# Nanobody design against a restriction endonuclease domain-containing protein

Target, a restriction endonuclease domain-containing protein from unclassified bacteria: MRLVRAARSQYAASGYTRIFADLPGERPPRSLHLPGFSPSRPDLTGRDPANRLLVVEVETCDTLDLEETARQWQLFRAYADNCGGEFHLVVPEECRDRATEILDRLSLRVDRLLSFPLAEA

Starting nanobody, numbered sequentially rather than by an antibody scheme: QVQLVESGGGLVQAGGSLRLSCAASRSISNIDDWGWYRQAPGKQRELVADIYGDFPPDYADSVKGRFTIARDNAKNTAYLQMNSLKPEDTAVYYCNAFIYTDGFSDLWGQGTQVTVSS

Co-folded model of the target and the binder:
Amino acid sequence: MRLVRAARSQYAASGYTRIFADLPGERPPRSLHLPGFSPSRPDLTGRDPANRLLVVEVETCDTLDLEETARQWQLFRAYADNCGGEFHLVVPEECRDRATEILDRLSLRVDRLLSFPLAEA
Amino acid sequence: QVQLVESGGGLVQAGGSLRLSCAASRSISNIDDWGWYRQAPGKQRELVADIYGDFPPDYADSVKGRFTIARDNAKNTAYLQMNSLKPEDTAVYYCNAFIYTDGFSDLWGQGTQVTVSS
């Protein structure tokens, strides 16, 4: 929740609009559907200033190694590619290097990897 | 292929009203994420209103209380009711719809001119 809020604030400040976030009192993101994948709901979606779709997944250090997490990242990468949008990953700063290692192992690219200190999240 | 067609624009005196319509070119269920944008000469395109699922609509501060977005799912149509129009509302108005099922569709209309004379 804290990392989702931090990411939301940064995207809003960067001119993103129609930000849907899994946060209390906010309109949540849709479950994303793509043929060949199980549907999943990202933690945040938005539109950049050029109105391209942004898909954001937020992880904790404990979730990085889960198979469900890898399935979600693969769906969100493929969805973003299909729509000409971007997929961003947000992690706590303390596990950023581990997130990079997992991405490399999966041969999975993200358009941005953001990290925030847990004390500020 | 689905296309959006706007209608209802035109010239109106300040204080007047207009109702914009945006219709999808064929029946597609589950279009429930619509937006209205506008672009005035020399300015960037801005979001005016959006409607998203069953959540309350959202509006730009400059139009709150004067504009109302609505959706008719049976007709795959969105509307923008514009009341108490001001000269600064003069712009080309665009509708947008997003379809999340079976991959992706980000649909835009060609725009309709709204001109508010003082």

All structures and binding effects here are computed predictions, not experimental results.

## Trial 1: D33Q and F98D

The binder's Asp33, in CDR1, forms a salt bridge with target Arg18, and its Phe98, in CDR3, rests against target Arg47. With D33Q and F98D, predicted affinity is much lower than for the starting design. The variant has no reliable binding pose. An acid might seem a good partner for arginine, but it probably cannot replace the broad surface of a ring, and the lost charge at position 33 may also contribute.

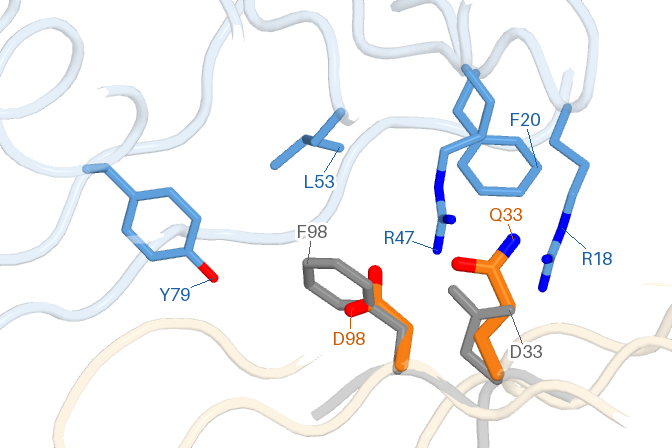
F98D and D33Q overlaid on the starting pose near target Arg18, Phe20 and Arg47, with old side chains gray, new ones orange and target residues blue. Here and below, any dashes link polar atoms that lie close in one sampled model; only those that persist from model to model count as bonds in the text.

## Trial 2: D50S and D106P

These mutations remove two binder acids: Asp50 in CDR2, which pairs with target Arg18 and Arg27, and Asp106 in CDR3, which pairs with target Arg47. The combination is expected to hurt badly, and the binder cannot be placed with confidence. The arginines likely miss their countercharges, and proline may also distort CDR3.

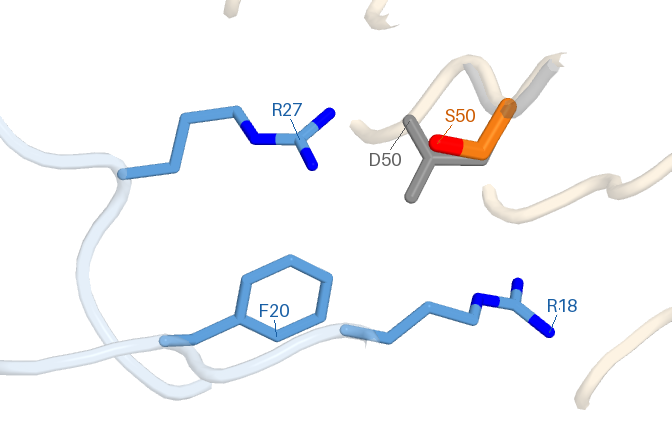
D50S overlaid on the starting pose near target Arg18, Phe20 and Arg27.

## Trial 3: D33P and D102N

D33P replaces the binder's Asp33, a salt-bridge partner of target Arg18, while D102N alters a CDR3 residue that only grazes target His33 and Pro35. Predicted affinity is far lower. Pro33 lies against target Arg18 and Phe20, and Asn102 stays peripheral. Proline may constrain CDR1 unfavorably while giving up the charge pair, though the mutations cannot be separated.

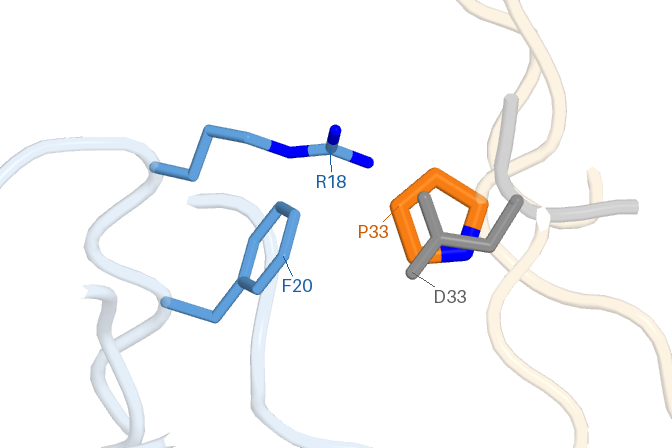
D33P beside target Arg18 and Phe20.

## Trial 4: Y52F and I99L

The binder's Tyr52, in CDR2, nestles against target Phe20, Arg27, Pro28 and Arg30 and hydrogen-bonds to the backbone of the last two. Its Ile99, in CDR3, just brushes target Tyr79. Although conservative, Y52F and I99L are expected to hurt greatly. No dependable pose emerges. The missing hydroxyl is the likelier cause, since it can anchor the ring to the target loop.

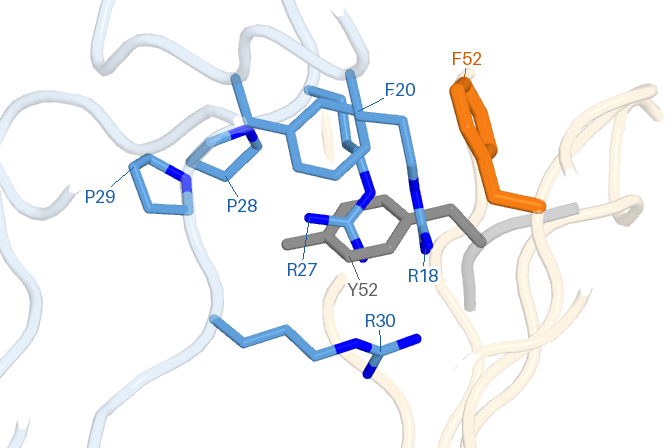
Y52F among target Phe20, Arg27, Pro28 and Arg30.

## Trial 5: D58A and S105A

D58A removes a salt bridge from CDR2 to target Arg27, and S105A changes a CDR3 residue with no lasting target contact. Predicted affinity is higher, and both mutations enter the running best. Ala58 hardly reaches target Arg27. The binder's Phe104 gains contact with target Asn82, while hydrogen bonds to target Arg18 and His33 disappear. These contacts do not explain the gain, but they suggest that target Arg27, still paired with binder Asp50, needs no second acid.

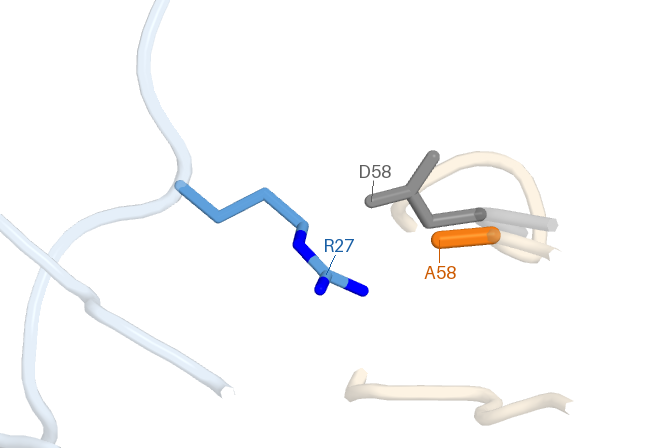
D58A beside target Arg27.

## Trial 6: D33V and D102R

In the running best, the binder's Asp33 pairs with target Arg18, and its Asp102 only skims target His33. With D33V and D102R, predicted affinity is much higher, and both are carried forward.

The pose shifts. Val33 meets target Phe20, while Arg102 lies along target His33, hydrogen-bonds to it and reaches target Tyr79 through a backbone hydrogen bond. Target Arg18 loses binder Asp50 but gains binder Asn96 and Phe98. A nonpolar partner for the phenyl ring and a longer reach from CDR3 plausibly outweigh the lost salt bridges, though neither mutation can take sole credit.

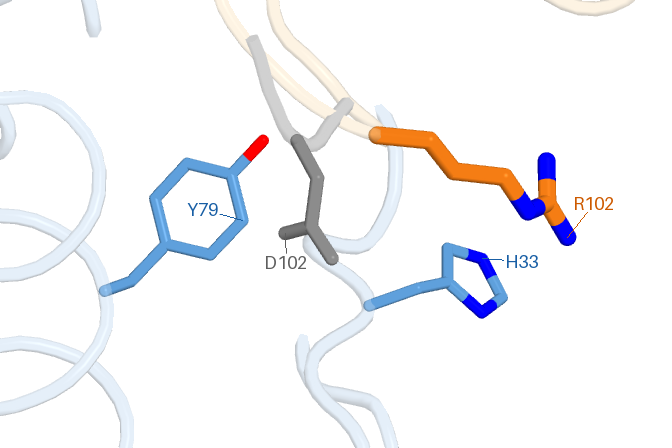
D102R near target His33 and Tyr79, with the old binder overlaid on the new pose.

## Trial 7: F104L and D106Q

The binder's Phe104 now sits among target Arg47, Asn51, Arg52, Leu53 and Cys83, and its Asp106 bridges target Arg18 and Arg47. F104L and D106Q are expected to hurt severely. The binding mode becomes uncertain, probably because leucine fills less of the site and glutamine cannot balance the arginines' charge.

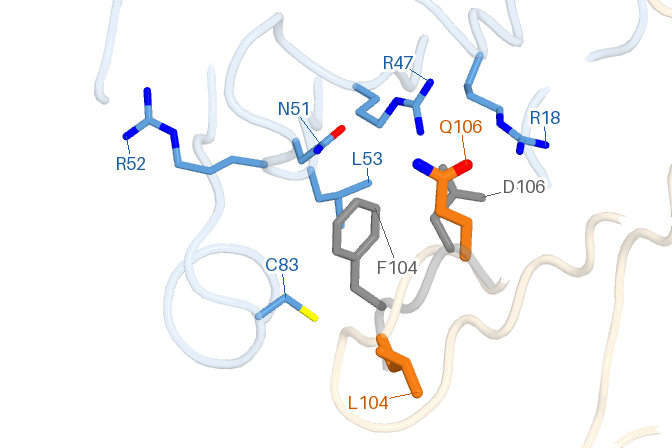
F104L and D106Q overlaid on the earlier pose near target Arg18, Arg47, Leu53 and Cys83.

## Trial 8: Y52F and F55H

Both mutations affect CDR2, where Tyr52 hydrogen-bonds to the backbone of target Pro28 and Arg30, and Phe55 covers target Arg27 and Pro28. Predicted affinity falls far below that of the running best, with no trustworthy pose. Besides the lost hydroxyl, histidine's smaller, more polar ring may be a poor match for the target proline.

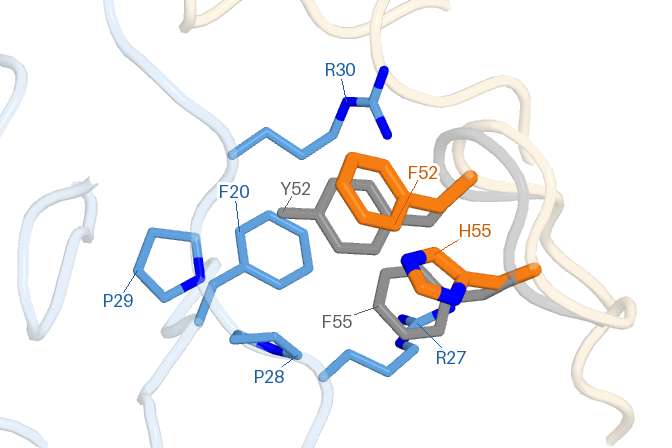
Y52F and F55H overlaid on the earlier pose near target Arg27, Pro28 and Arg30.

## Trial 9: D50N and F55Y

D50N neutralizes the binder acid paired with target Arg27, and F55Y adds a hydroxyl to the ring lying over target Arg27 and Pro28. Together they are expected to hurt a great deal, and the binder's position is unresolved. With the acid at position 58 already gone, target Arg27 may depend on binder Asp50, although the added hydroxyl could also interfere.

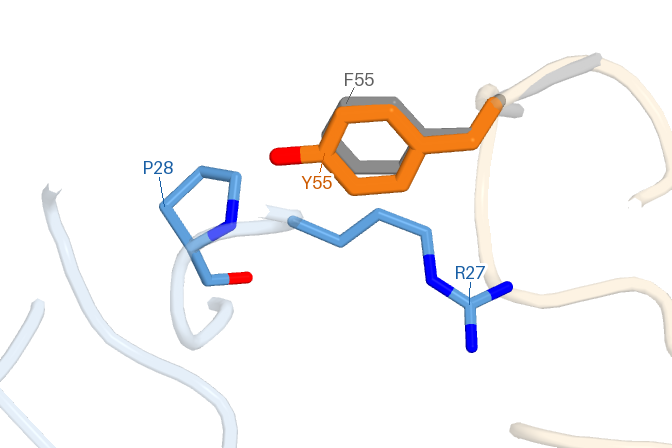
F55Y overlaid on the earlier pose near target Arg27 and Pro28.

## Trial 10: Y52F and F98E

Y52F takes the hydroxyl from the binder tyrosine bonded to the backbone of target Pro28 and Arg30. F98E replaces the ring that now leans on target Arg18. Predicted affinity is much lower. Phe52 keeps its place but loses the hydrogen bonds, and Glu98 forms salt bridges with target Arg18 and Arg47. The binder's Tyr100 also loses its bond to the target Arg30 backbone. The new charge pairs apparently cannot make up for the lost ring and hydrogen bonds.

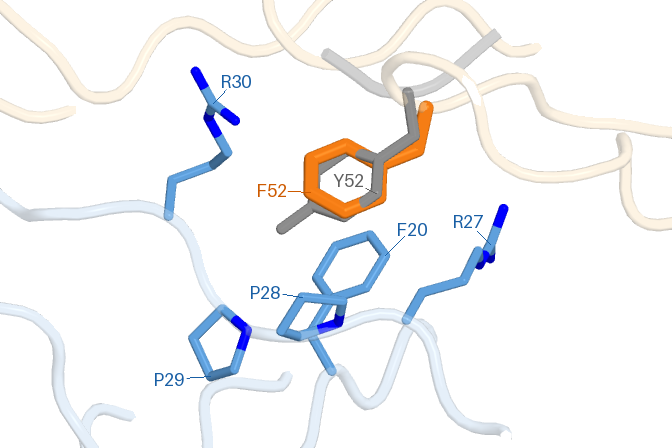
Y52F among target Phe20, Arg27, Pro28 and Arg30.

## Trial 11: Y52F and F98Q

Y52F again alters the binder's link to the backbone of target Pro28 and Arg30, while F98Q swaps the ring against target Arg18 for a neutral amide. The pair is expected to hurt heavily, and no convincing pose is found. Neither acids nor an amide have served at binder position 98, which suggests a preference for a ring, although each came with another mutation.

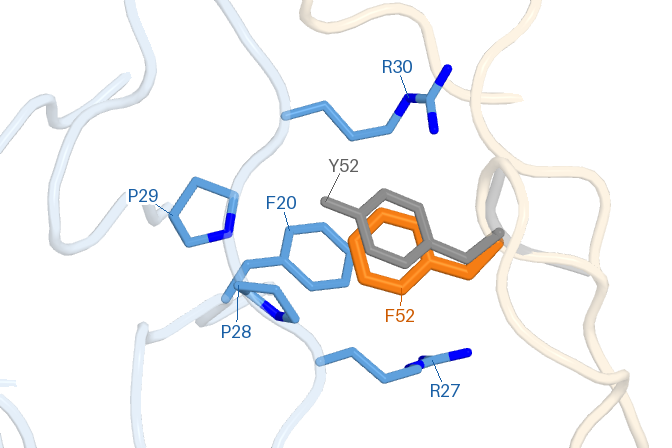
Y52F overlaid on the earlier pose near target Phe20, Pro28 and Arg30.

## Trial 12: G53E and F104I

G53E adds an acid to CDR2 where glycine scarcely contacts target Arg30. F104I replaces the binder ring lodged among target Arg47, Asn51, Arg52, Leu53 and Cys83. Predicted affinity is lower. In a shifted pose, Glu53 forms a salt bridge with target Arg30, but Ile104 retains only a glancing contact with target Cys83. Vacating the aromatic site likely costs more than the salt bridge returns.

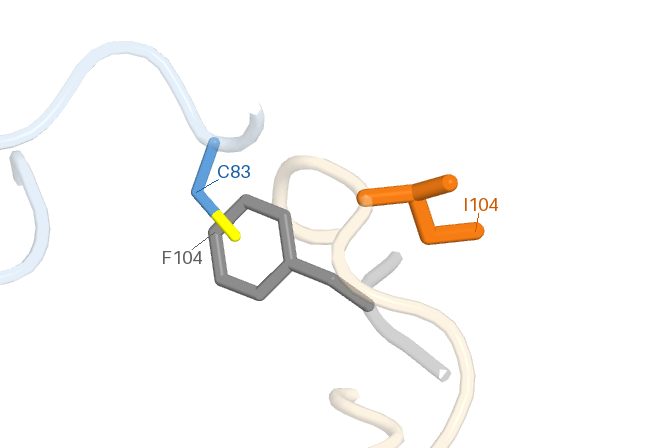
F104I near target Cys83, with the old binder overlaid on the new pose.

## Trial 13: T101S and D106Y

The binder's Thr101, in CDR3, contacts target Arg30 and Ser31, and its backbone hydrogen-bonds to target His33 and Tyr79. Its Asp106 pairs with target Arg18 and Arg47. For T101S with D106Y, predicted affinity is far lower, and the complex is poorly defined. Losing the acid is again a likely cause, and serine lacks a methyl group that may steady the loop.

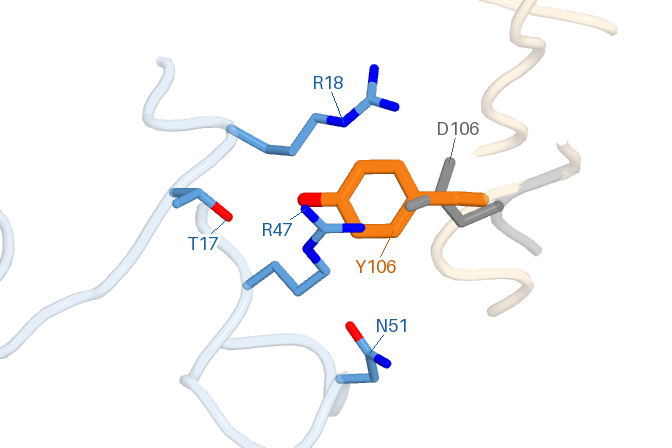
D106Y overlaid on the earlier pose near target Arg18, Arg47 and Asn51.

## Trial 14: A58D and R102D

These mutations restore two starting residues, replacing binder Ala58, at the fringe of target Arg27, and binder Arg102, which engages target His33 and Tyr79. The reversal is expected to hurt greatly. Asp58 regains its salt bridge, but Asp102 makes no stable contact, and binder Thr101 loses its bond to target Tyr79. This suggests that the arginine helps seat CDR3, though Asp58 may share the blame.

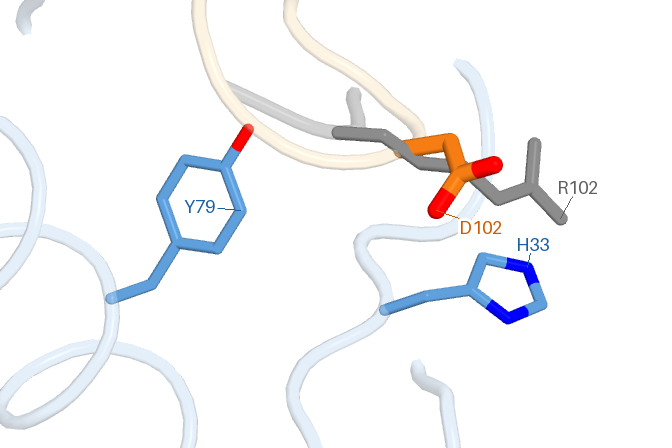
R102D near target His33 and Tyr79.

## Trial 15: F55L and T101L

Leucine replaces both the binder's Phe55, over target Arg27 and Pro28, and its Thr101, beside target Arg30 and Ser31. Predicted affinity drops sharply, and no pose is well supported. Leucine lacks the flat face of phenylalanine and may be too bulky at position 101, where the two backbones come close.

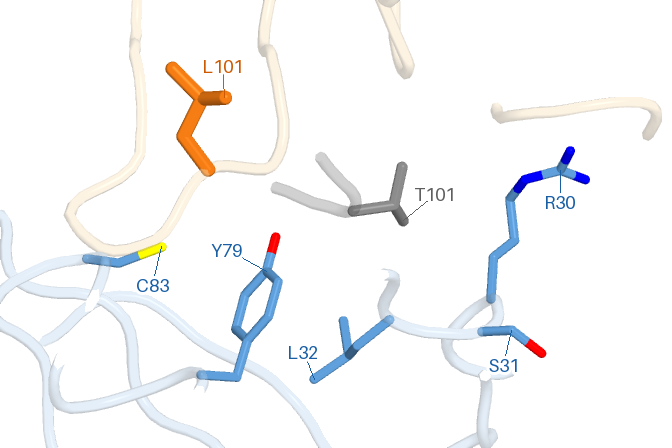
T101L overlaid on the earlier pose near target Arg30, Ser31, Leu32 and Tyr79.

## Trial 16: V33D and Y52L

The binder's Val33 and Tyr52 both touch target Phe20, and the tyrosine also grips the target loop from Arg27 to Arg30. V33D with Y52L is expected to hurt badly. The binder finds no settled placement, plausibly because target Phe20 loses a nonpolar neighbor while the loop loses both ring and hydroxyl.

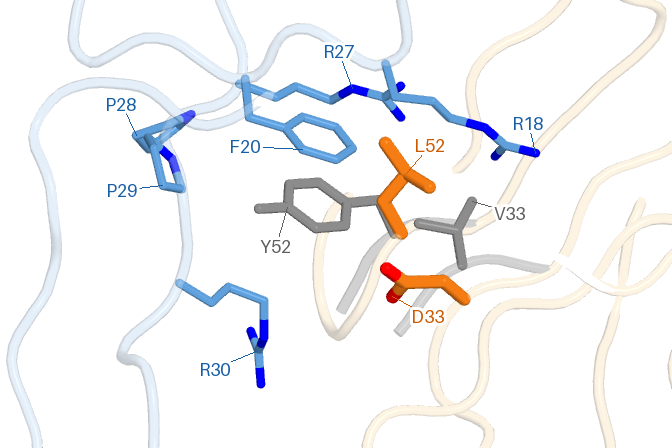
Y52L and V33D overlaid on the earlier pose near target Arg18, Phe20, Pro28 and Arg30.

## Trial 17: A58K and N96D

A58K lengthens a binder side chain that hardly reaches target Arg27, and N96D charges a CDR3 residue hydrogen-bonded to target Arg18. The resulting predicted affinity is much lower. Asp96 makes a salt bridge with target Arg18, but Lys58 puts positive charge against target Arg27, and binder Phe98 leaves target Arg18. Repulsion and the rearranged contacts probably outweigh the new pairing.

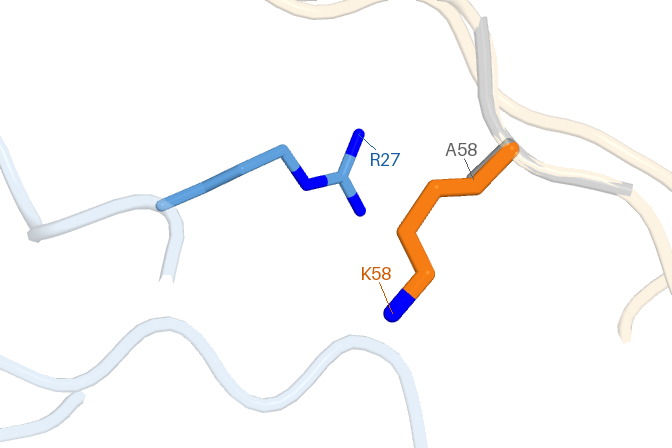
A58K near target Arg27, with the old binder overlaid on the new pose.

## Trial 18: Y100I and F104W

In CDR3, Tyr100 fits among target Phe20, Leu32, Thr45 and Leu53 and hydrogen-bonds to the target Arg30 backbone. The binder's Phe104 occupies the site by target Asn51, Leu53 and Cys83. Y100I and F104W are expected to hurt severely, and the pose becomes unreliable. Isoleucine lacks tyrosine's reach and hydroxyl, while tryptophan may be too large for its site.

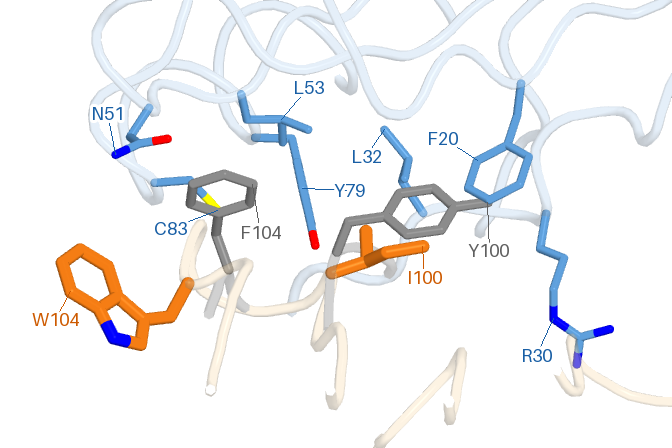
Y100I and F104W overlaid on the earlier pose near target Phe20, Arg30, Leu53 and Cys83.

## Trial 19: Y100F and G103A

Y100F removes the hydroxyl from the binder tyrosine bonded to the target Arg30 backbone. G103A adds a methyl group where the CDR3 backbone bonds to target Tyr79. Predicted affinity is far lower. The pose shifts, and Phe100 stays against target Phe20, Leu32 and Thr45, but both it and binder Tyr52 lose their hydrogen bonds to target Arg30. Ala103 loses its bond to target Tyr79. The hydroxyl and glycine's flexibility may both help position the loop.

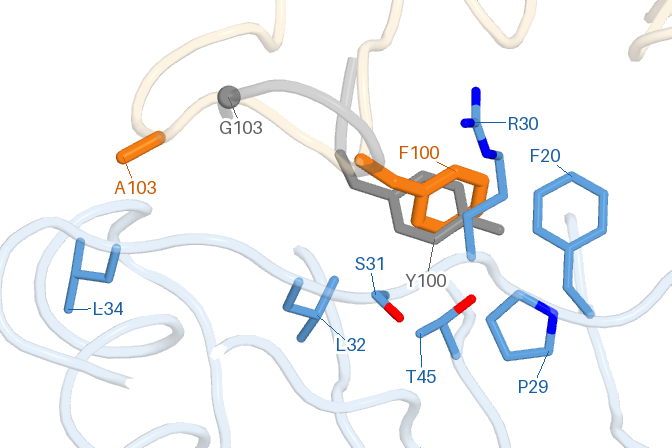
Y100F and G103A near target Phe20, Arg30, Leu32 and Leu34, with the old binder overlaid on the new pose.

## The best design

The overall best comes from trial 6 and carries D33V, D58A, D102R and S105A. Its predicted affinity is much higher than that of the starting nanobody, and its interface is modelled with confidence.

Final sequence: QVQLVESGGGLVQAGGSLRLSCAASRSISNIDVWGWYRQAPGKQRELVADIYGDFPPAYADSVKGRFTIARDNAKNTAYLQMNSLKPEDTAVYYCNAFIYTRGFADLWGQGTQVTVSS

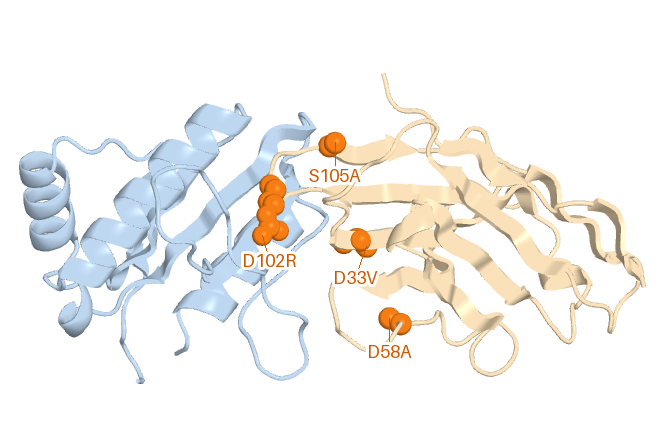
The final complex, with the target pale blue, the binder pale orange and the side chains changed by D33V, D58A, D102R and S105A as orange spheres.

## What this target wants

Because mutations came in pairs, preferences at single positions are inferences. The predictions favor an aromatic core on the binder: Tyr52 and Tyr100 to cover target Phe20 and bond to the backbone around target Arg30, Phe55 over target Pro28, Phe98 against target Arg18, and Phe104 beside target Leu53 and Cys83. Around this core, they favor Val33 against target Phe20, and Thr101, Arg102 and Gly103 to hold CDR3 along target His33 and Tyr79.

Acids are favored selectively, with binder Asp50 facing target Arg27 and binder Asp106 between target Arg18 and Arg47. A small, neutral residue appears to suit binder position 58. The predictions argue against removing the tyrosine hydroxyls, resizing Phe104, placing positive charge beside target Arg27, or giving up an aromatic contact to gain a salt bridge.